# Nanobody design against UPF0235 protein A3E88_03555

The target is UPF0235 protein A3E88_03555 from Legionellales bacterium RIFCSPHIGHO2_12_FULL_35_11. Its binding site spans the N-terminal strand, a neighboring hairpin and the C-terminal helix.

Target sequence: MKSDLQLKIYLQPGAKKSEIVGKHGECVKIKVQSQPVDGKANEALINFLSEKFSIAKSSISITAGLKSRFKTICIKNCDEQCGIQIQKILNGEL

Starting nanobody: QVQLVESGGGLVQAGGSLRLSCAASGRTISDYYMGWFRQAPGKEREFVAAIRWDGIIEYYADSVKGRFTISRDNAKNTVYLQMNSLKPEDTAVYYCAAAGRSSNDLRLYGNADYWGQGTQVTVSS

Numbering is sequential along each chain rather than by an antibody scheme. All structures and binding changes here are computed, not measured.

The binder's CDR2 and adjoining framework pair backbone to backbone with target Asp4, Gln6 and Lys8, while CDR1 and CDR3 approach the helix. Each step modifies the current lead, initially the starting nanobody, and is compared with it.

## Arg107Pro

If Arg107Pro is engineered into the binder, the target is predicted to find it an essentially unchanged partner. In CDR3, Arg107 hydrogen-bonds to the backbone of target Met1 and rests against Glu80. Proline does neither, though binder Tyr109 now meets Glu80 and may compensate. The lead stays.

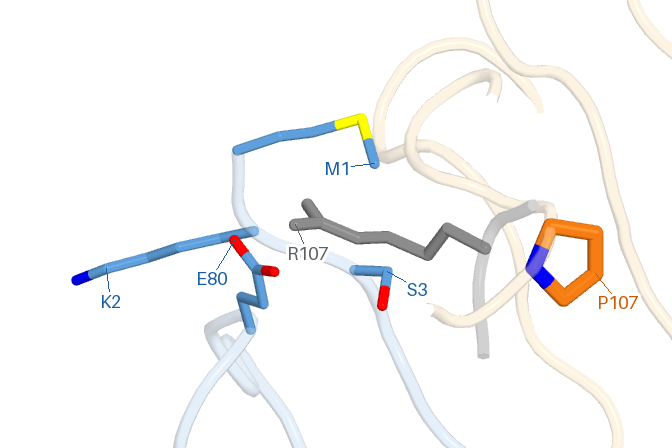
Arg107Pro near target Met1 and Glu80, with the old side chain gray, the new one orange and target residues blue. These views use one predicted model apiece and draw its polar contacts as dashes; the text follows the consensus of the predictions, so the two can differ.

## Leu108Phe

With Leu108Phe, the complex is expected to form more readily. Neither side chain at this CDR3 position holds a lasting target contact. However, binder Ile57 gains packing against target Gln87, and binder Arg107 bonds to the backbone of target Asp79, suggesting an indirect effect. This variant becomes the lead.

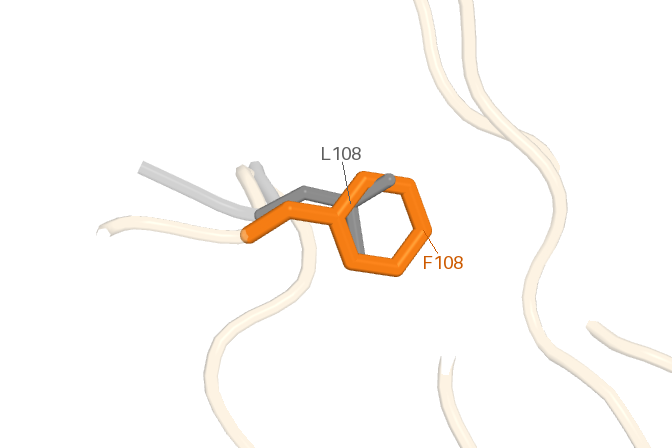
Leu108Phe, with no target residue near enough to draw.

## Tyr59His + Leu106Ile

The Tyr59His + Leu106Ile variant's predicted engagement with the target fades. In CDR2, histidine keeps tyrosine's contact with target Leu5, but is a more polar neighbor for it. In CDR3, isoleucine drops leucine's contact with target Gln87, which binder Ile57 also leaves. Either replacement could be responsible, and neither is kept.

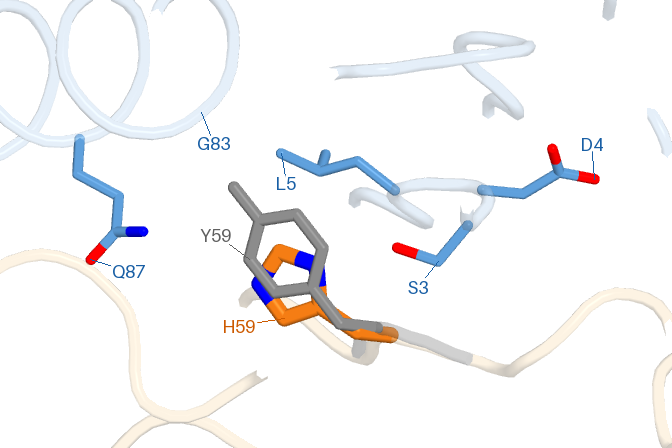
Tyr59His beside target Ser3, Leu5 and Gln87.

## Arg107Asn

Versus the current lead, Arg107Asn is predicted to be the weaker binder, and it is dropped. Asparagine loses arginine's bond to target Asp79, and binder Ile57 and Leu106 both part from target Gln87. Since proline was tolerated earlier, altered seating seems a likelier cause than a need for arginine.

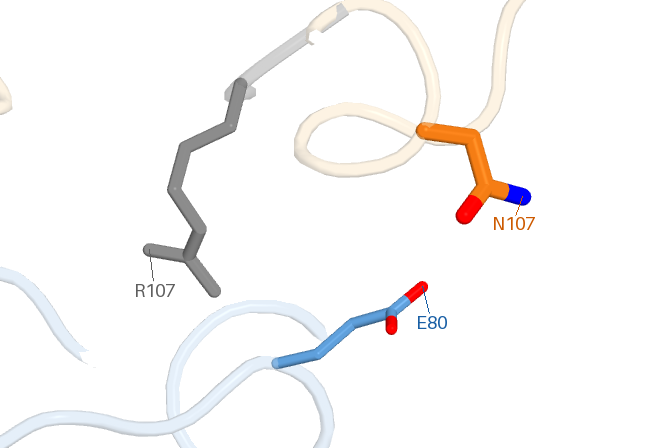
Arg107Asn near target Glu80, with the old binder laid onto the new pose.

## Tyr59Phe

With Tyr59Phe, modelled binding improves. The ring still lies against target Leu5, and shedding the hydroxyl plausibly suits that nonpolar neighbor. Elsewhere, binder Phe108 reaches target Glu80 while binder Leu106 leaves Gln87. Phe59 joins Phe108 in the lead.

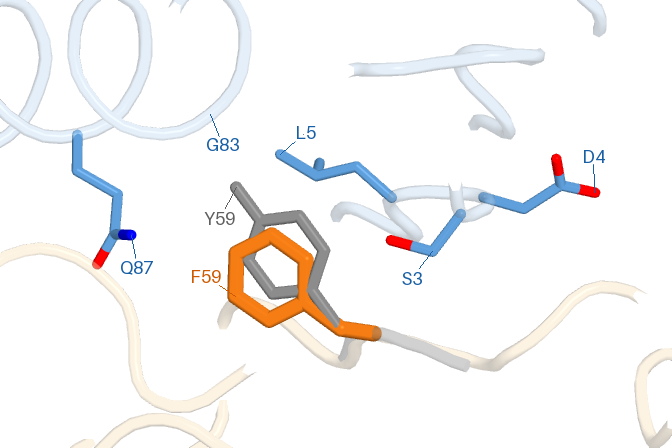
Tyr59Phe beside target Ser3, Leu5 and Gln87.

## Asp54Pro + Ile56Leu

The Asp54Pro + Ile56Leu variant's computed affinity is far lower than the lead's, and no reliable binding arrangement emerges. In the lead's CDR2, Asp54 forms a salt bridge with target Lys23, while Ile56 pairs its backbone with Lys8 and nestles against Glu26, Cys27 and Val28. Proline removes the charge and constrains the turn, and leucine changes the branching. Their effects cannot be separated, and both are discarded.

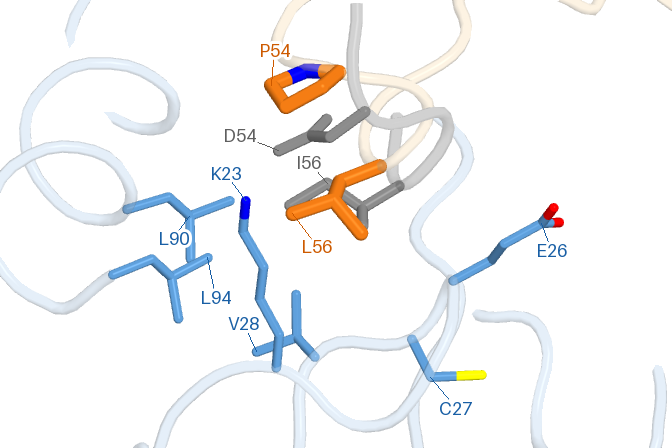
Asp54Pro + Ile56Leu near target Lys23, Glu26, Cys27 and Val28.

## Tyr33His

If Tyr33His is introduced, the target is expected to hold the binder about as tightly as before. This CDR1 tyrosine leans on target Gln87 and hydrogen-bonds to it, whereas the smaller histidine makes no persistent contact. The interaction appears dispensable, but the lead retains tyrosine.

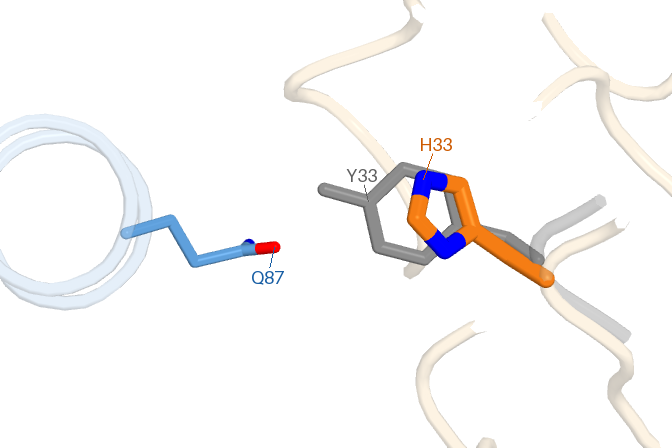
Tyr33His beside target Gln87.

## Ile57Thr

If the binder undergoes Ile57Thr, its complex is predicted to form less readily. This CDR2 isoleucine touches target Leu5, Gln87 and Leu90, bridging strand and helix. Threonine keeps Leu5 and hydrogen-bonds to Gln87 but loses Leu90. A polar bond seems a poor exchange for hydrophobic packing here, so Ile57 stays.

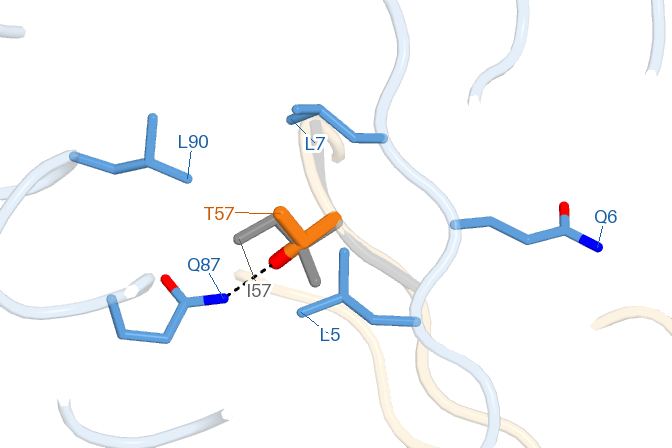
Ile57Thr among target Leu5, Leu7, Gln87 and Leu90.

## Asp54Tyr + Phe108Asn

The Asp54Tyr + Phe108Asn variant's modelled engagement falls sharply, with no dependable placement on the target. Tyrosine cannot reproduce aspartate's salt bridge to target Lys23, and asparagine removes the ring that rests on target Glu80. Both pairs that replace Asp54 fare badly, which hints at its importance without isolating it. The lead stands.

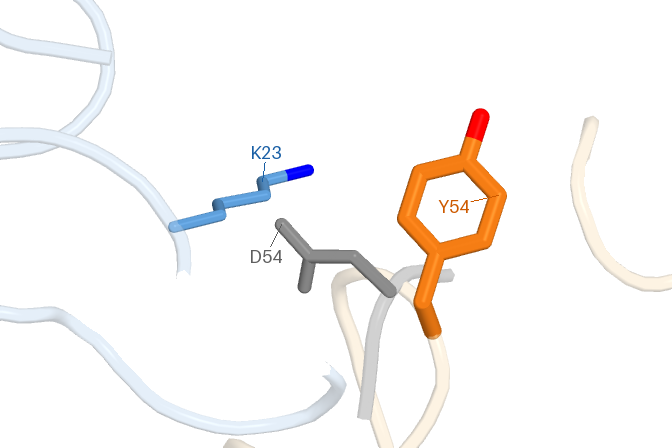
Asp54Tyr near target Lys23, with the variant laid onto the earlier design's pose.

## Ile56Val + Ile57Asp

Against the current lead, Ile56Val + Ile57Asp is predicted to be a far weaker binder, and its position on the target is uncertain. Valine shortens the side chain that meets target Glu26, Cys27 and Val28. Aspartate puts a charge where isoleucine meets Leu5 and Leu90, which is probably costly, though it is not tested alone. The pair is dropped.

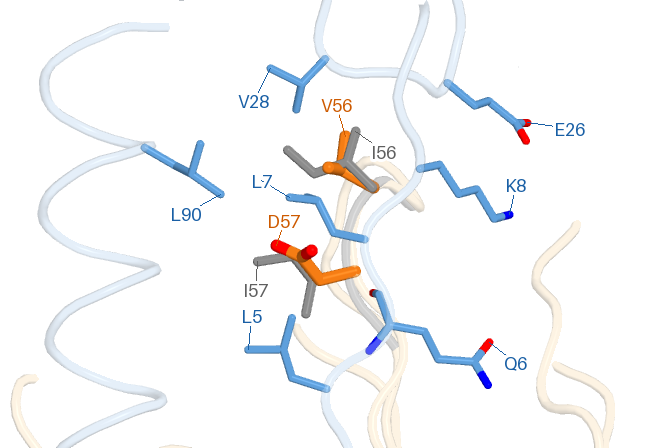
Ile56Val + Ile57Asp near target Leu5, Val28 and Leu90, with the variant laid onto the earlier design's pose.

## Ile29Val + Ser103Arg

With Ile29Val + Ser103Arg, predicted binding strengthens. Neither position, in CDR1 and CDR3 respectively, stays in touch with the target before or after. Instead, binder framework Arg72 gains a salt bridge to target Glu26, and binder Asn104 gains a backbone hydrogen bond to Gln87. The benefit looks indirect and cannot be assigned to one replacement. Both enter the lead.

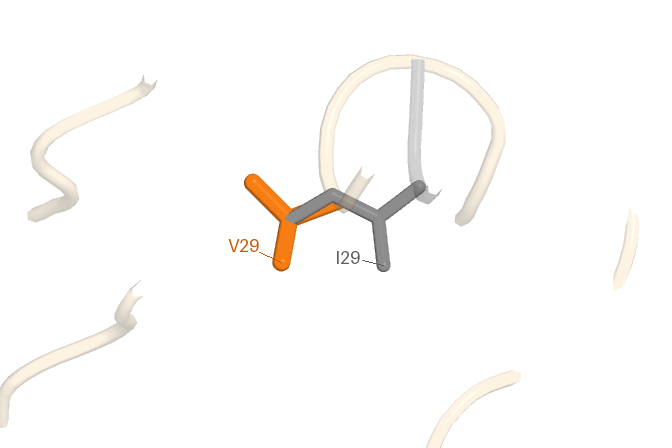
Ile29Val, with no target residue close enough to appear.

## Asp105Asn

The Asp105Asn variant's computed affinity is about the same as the lead's. CDR3's Asp105 lies near the like charge of target Glu80, while neutral asparagine only grazes Gln87. Any repulsion is apparently minor, and the lead is unchanged.

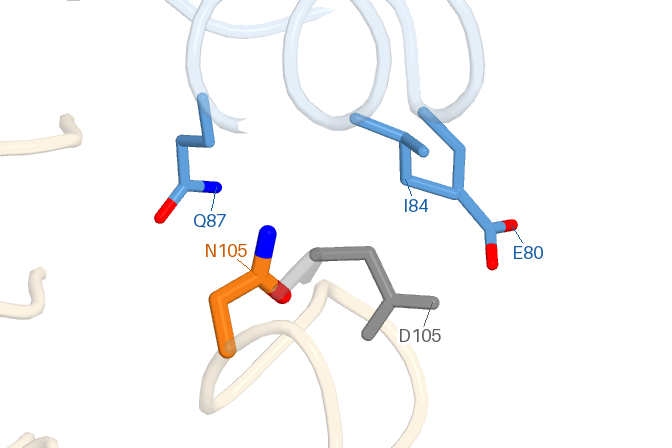
Asp105Asn near target Glu80, Ile84 and Gln87.

## Arg52Lys

If Arg52Lys is built in, the target is predicted to find the binder a much looser partner. This CDR2 arginine hydrogen-bonds to both target Gln87 and Asn91. Lysine keeps the Asn91 bond but merely rests against Gln87, and binder Ile57 loses target Leu7 and Gln87. Charge alone seems unable to replace arginine's broad hydrogen-bonding group, so Arg52 stays.

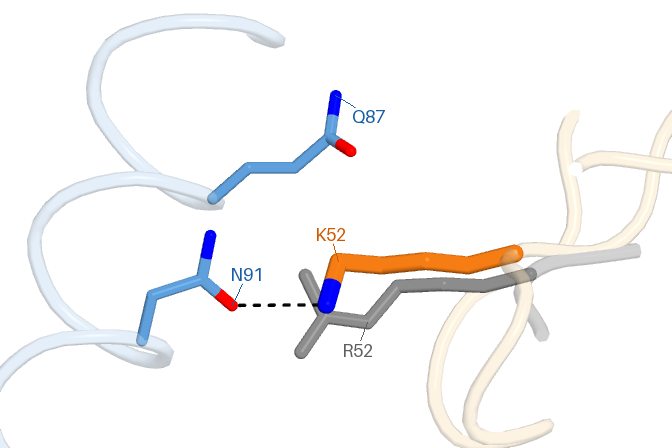
Arg52Lys facing target Gln87 and Asn91.

## Arg52Ser

With Arg52Ser, the complex is expected to form far less readily. Short serine makes neither of arginine's bonds to the target helix, and binder Arg72 loses its salt bridge to target Glu26. As with lysine, this suggests that arginine's two bonds help seat the binder. Serine is not kept.

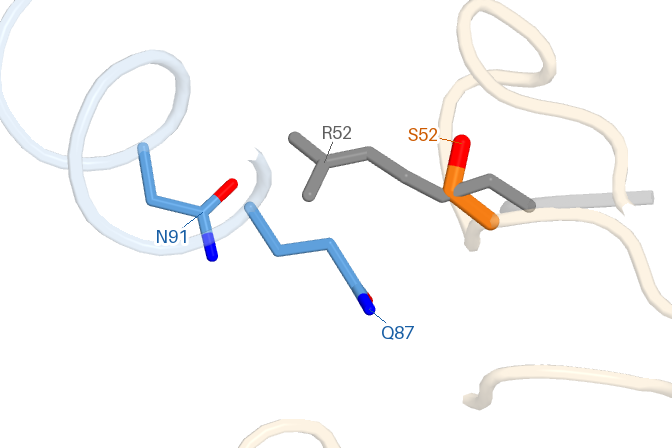
Arg52Ser facing target Gln87 and Asn91.

## Tyr109Arg

The Tyr109Arg variant's predicted engagement remains roughly steady. Neither residue at this CDR3 position maintains a target contact, which may explain why an added charge matters so little. The lead keeps tyrosine.

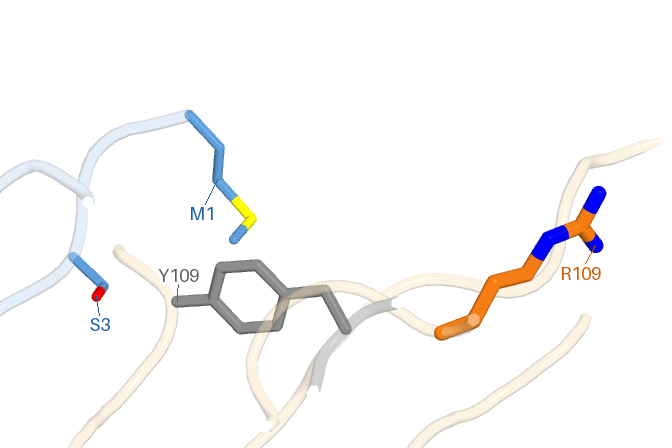
Tyr109Arg near target Met1 and Ser3.

## Leu106Tyr + Tyr109Leu

Versus the current lead, Leu106Tyr + Tyr109Leu is the weaker binder in the predictions. Leu106 has no stable target contact in this lead, whereas tyrosine touches and hydrogen-bonds to target Ser3. Position 109 stays unengaged, and binder Arg107 meets target Glu80. These added contacts do not explain the decline, and the pair is set aside.

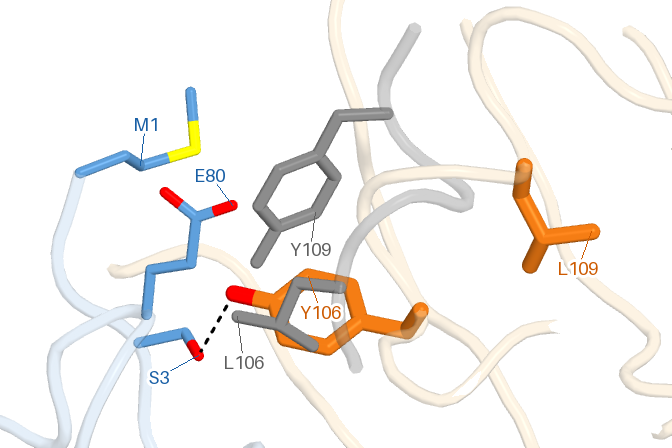
Leu106Tyr + Tyr109Leu near target Met1, Ser3 and Glu80.

## Trp53Tyr + Ile57Ser

With Trp53Tyr + Ile57Ser, modelled binding weakens greatly. In CDR2, tryptophan only brushes target Lys23 and Asn91, while tyrosine hydrogen-bonds to Asn91. Serine bonds to target Gln87 but gives up isoleucine's packing on Leu5, Leu7 and Leu90. That loss echoes Ile57Thr and is a plausible cause, although Trp53Tyr may contribute. Neither is kept.

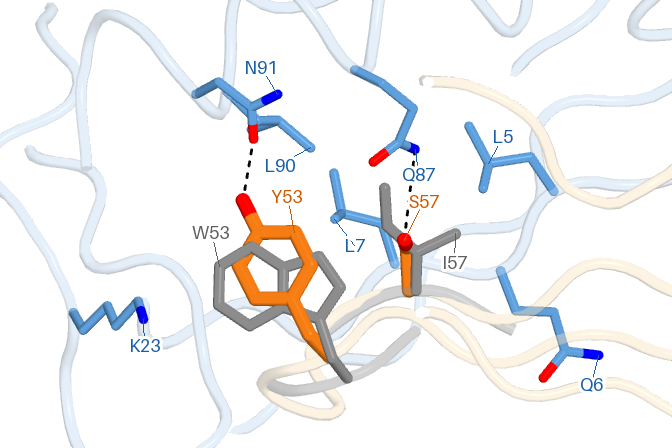
Trp53Tyr + Ile57Ser among target Leu5, Leu7, Gln87, Leu90 and Asn91.

## The resulting design

The best design carries Ile29Val + Tyr59Phe + Ser103Arg + Leu108Phe. It is predicted to bind far better than the starting nanobody, with moderate confidence in the modelled interface.

Final nanobody: QVQLVESGGGLVQAGGSLRLSCAASGRTVSDYYMGWFRQAPGKEREFVAAIRWDGIIEFYADSVKGRFTISRDNAKNTVYLQMNSLKPEDTAVYYCAAAGRSRNDLRFYGNADYWGQGTQVTVSS

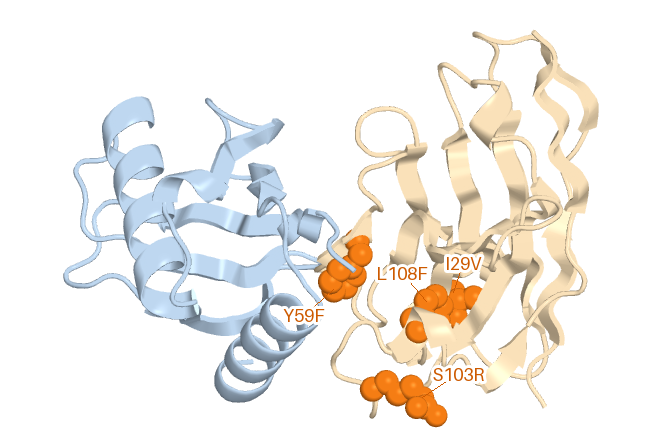
The final complex, with the target pale blue, the binder pale orange and side chains that differ from the start as orange spheres.

## What this target wants

The predictions favor an interface carried by CDR2, with binder positions 56, 58 and 60 pairing along the target's N-terminal strand. Position 57 suits a hydrophobic side chain, here isoleucine, against target Leu5, Leu7 and Leu90. Position 59 suits a nonpolar ring on Leu5, and position 52 favors arginine, which bonds to both Gln87 and Asn91.

Binder Asp54 and Ile56 are worth retaining, though they are only tested in paired replacements. Salt bridges line the site, joining binder Asp54, Glu58, Lys65 and Arg72 to target Lys23, Lys8, Asp4 and Glu26, respectively. Phe108 and the Val29 and Arg103 pair appear to help indirectly, while positions 33, 105 and 109 each tolerate the single replacement tried.

The predictions argue against polar or charged residues at 57, lysine or serine at 52, asparagine at 107, and trading hydrophobic packing for extra hydrogen bonds.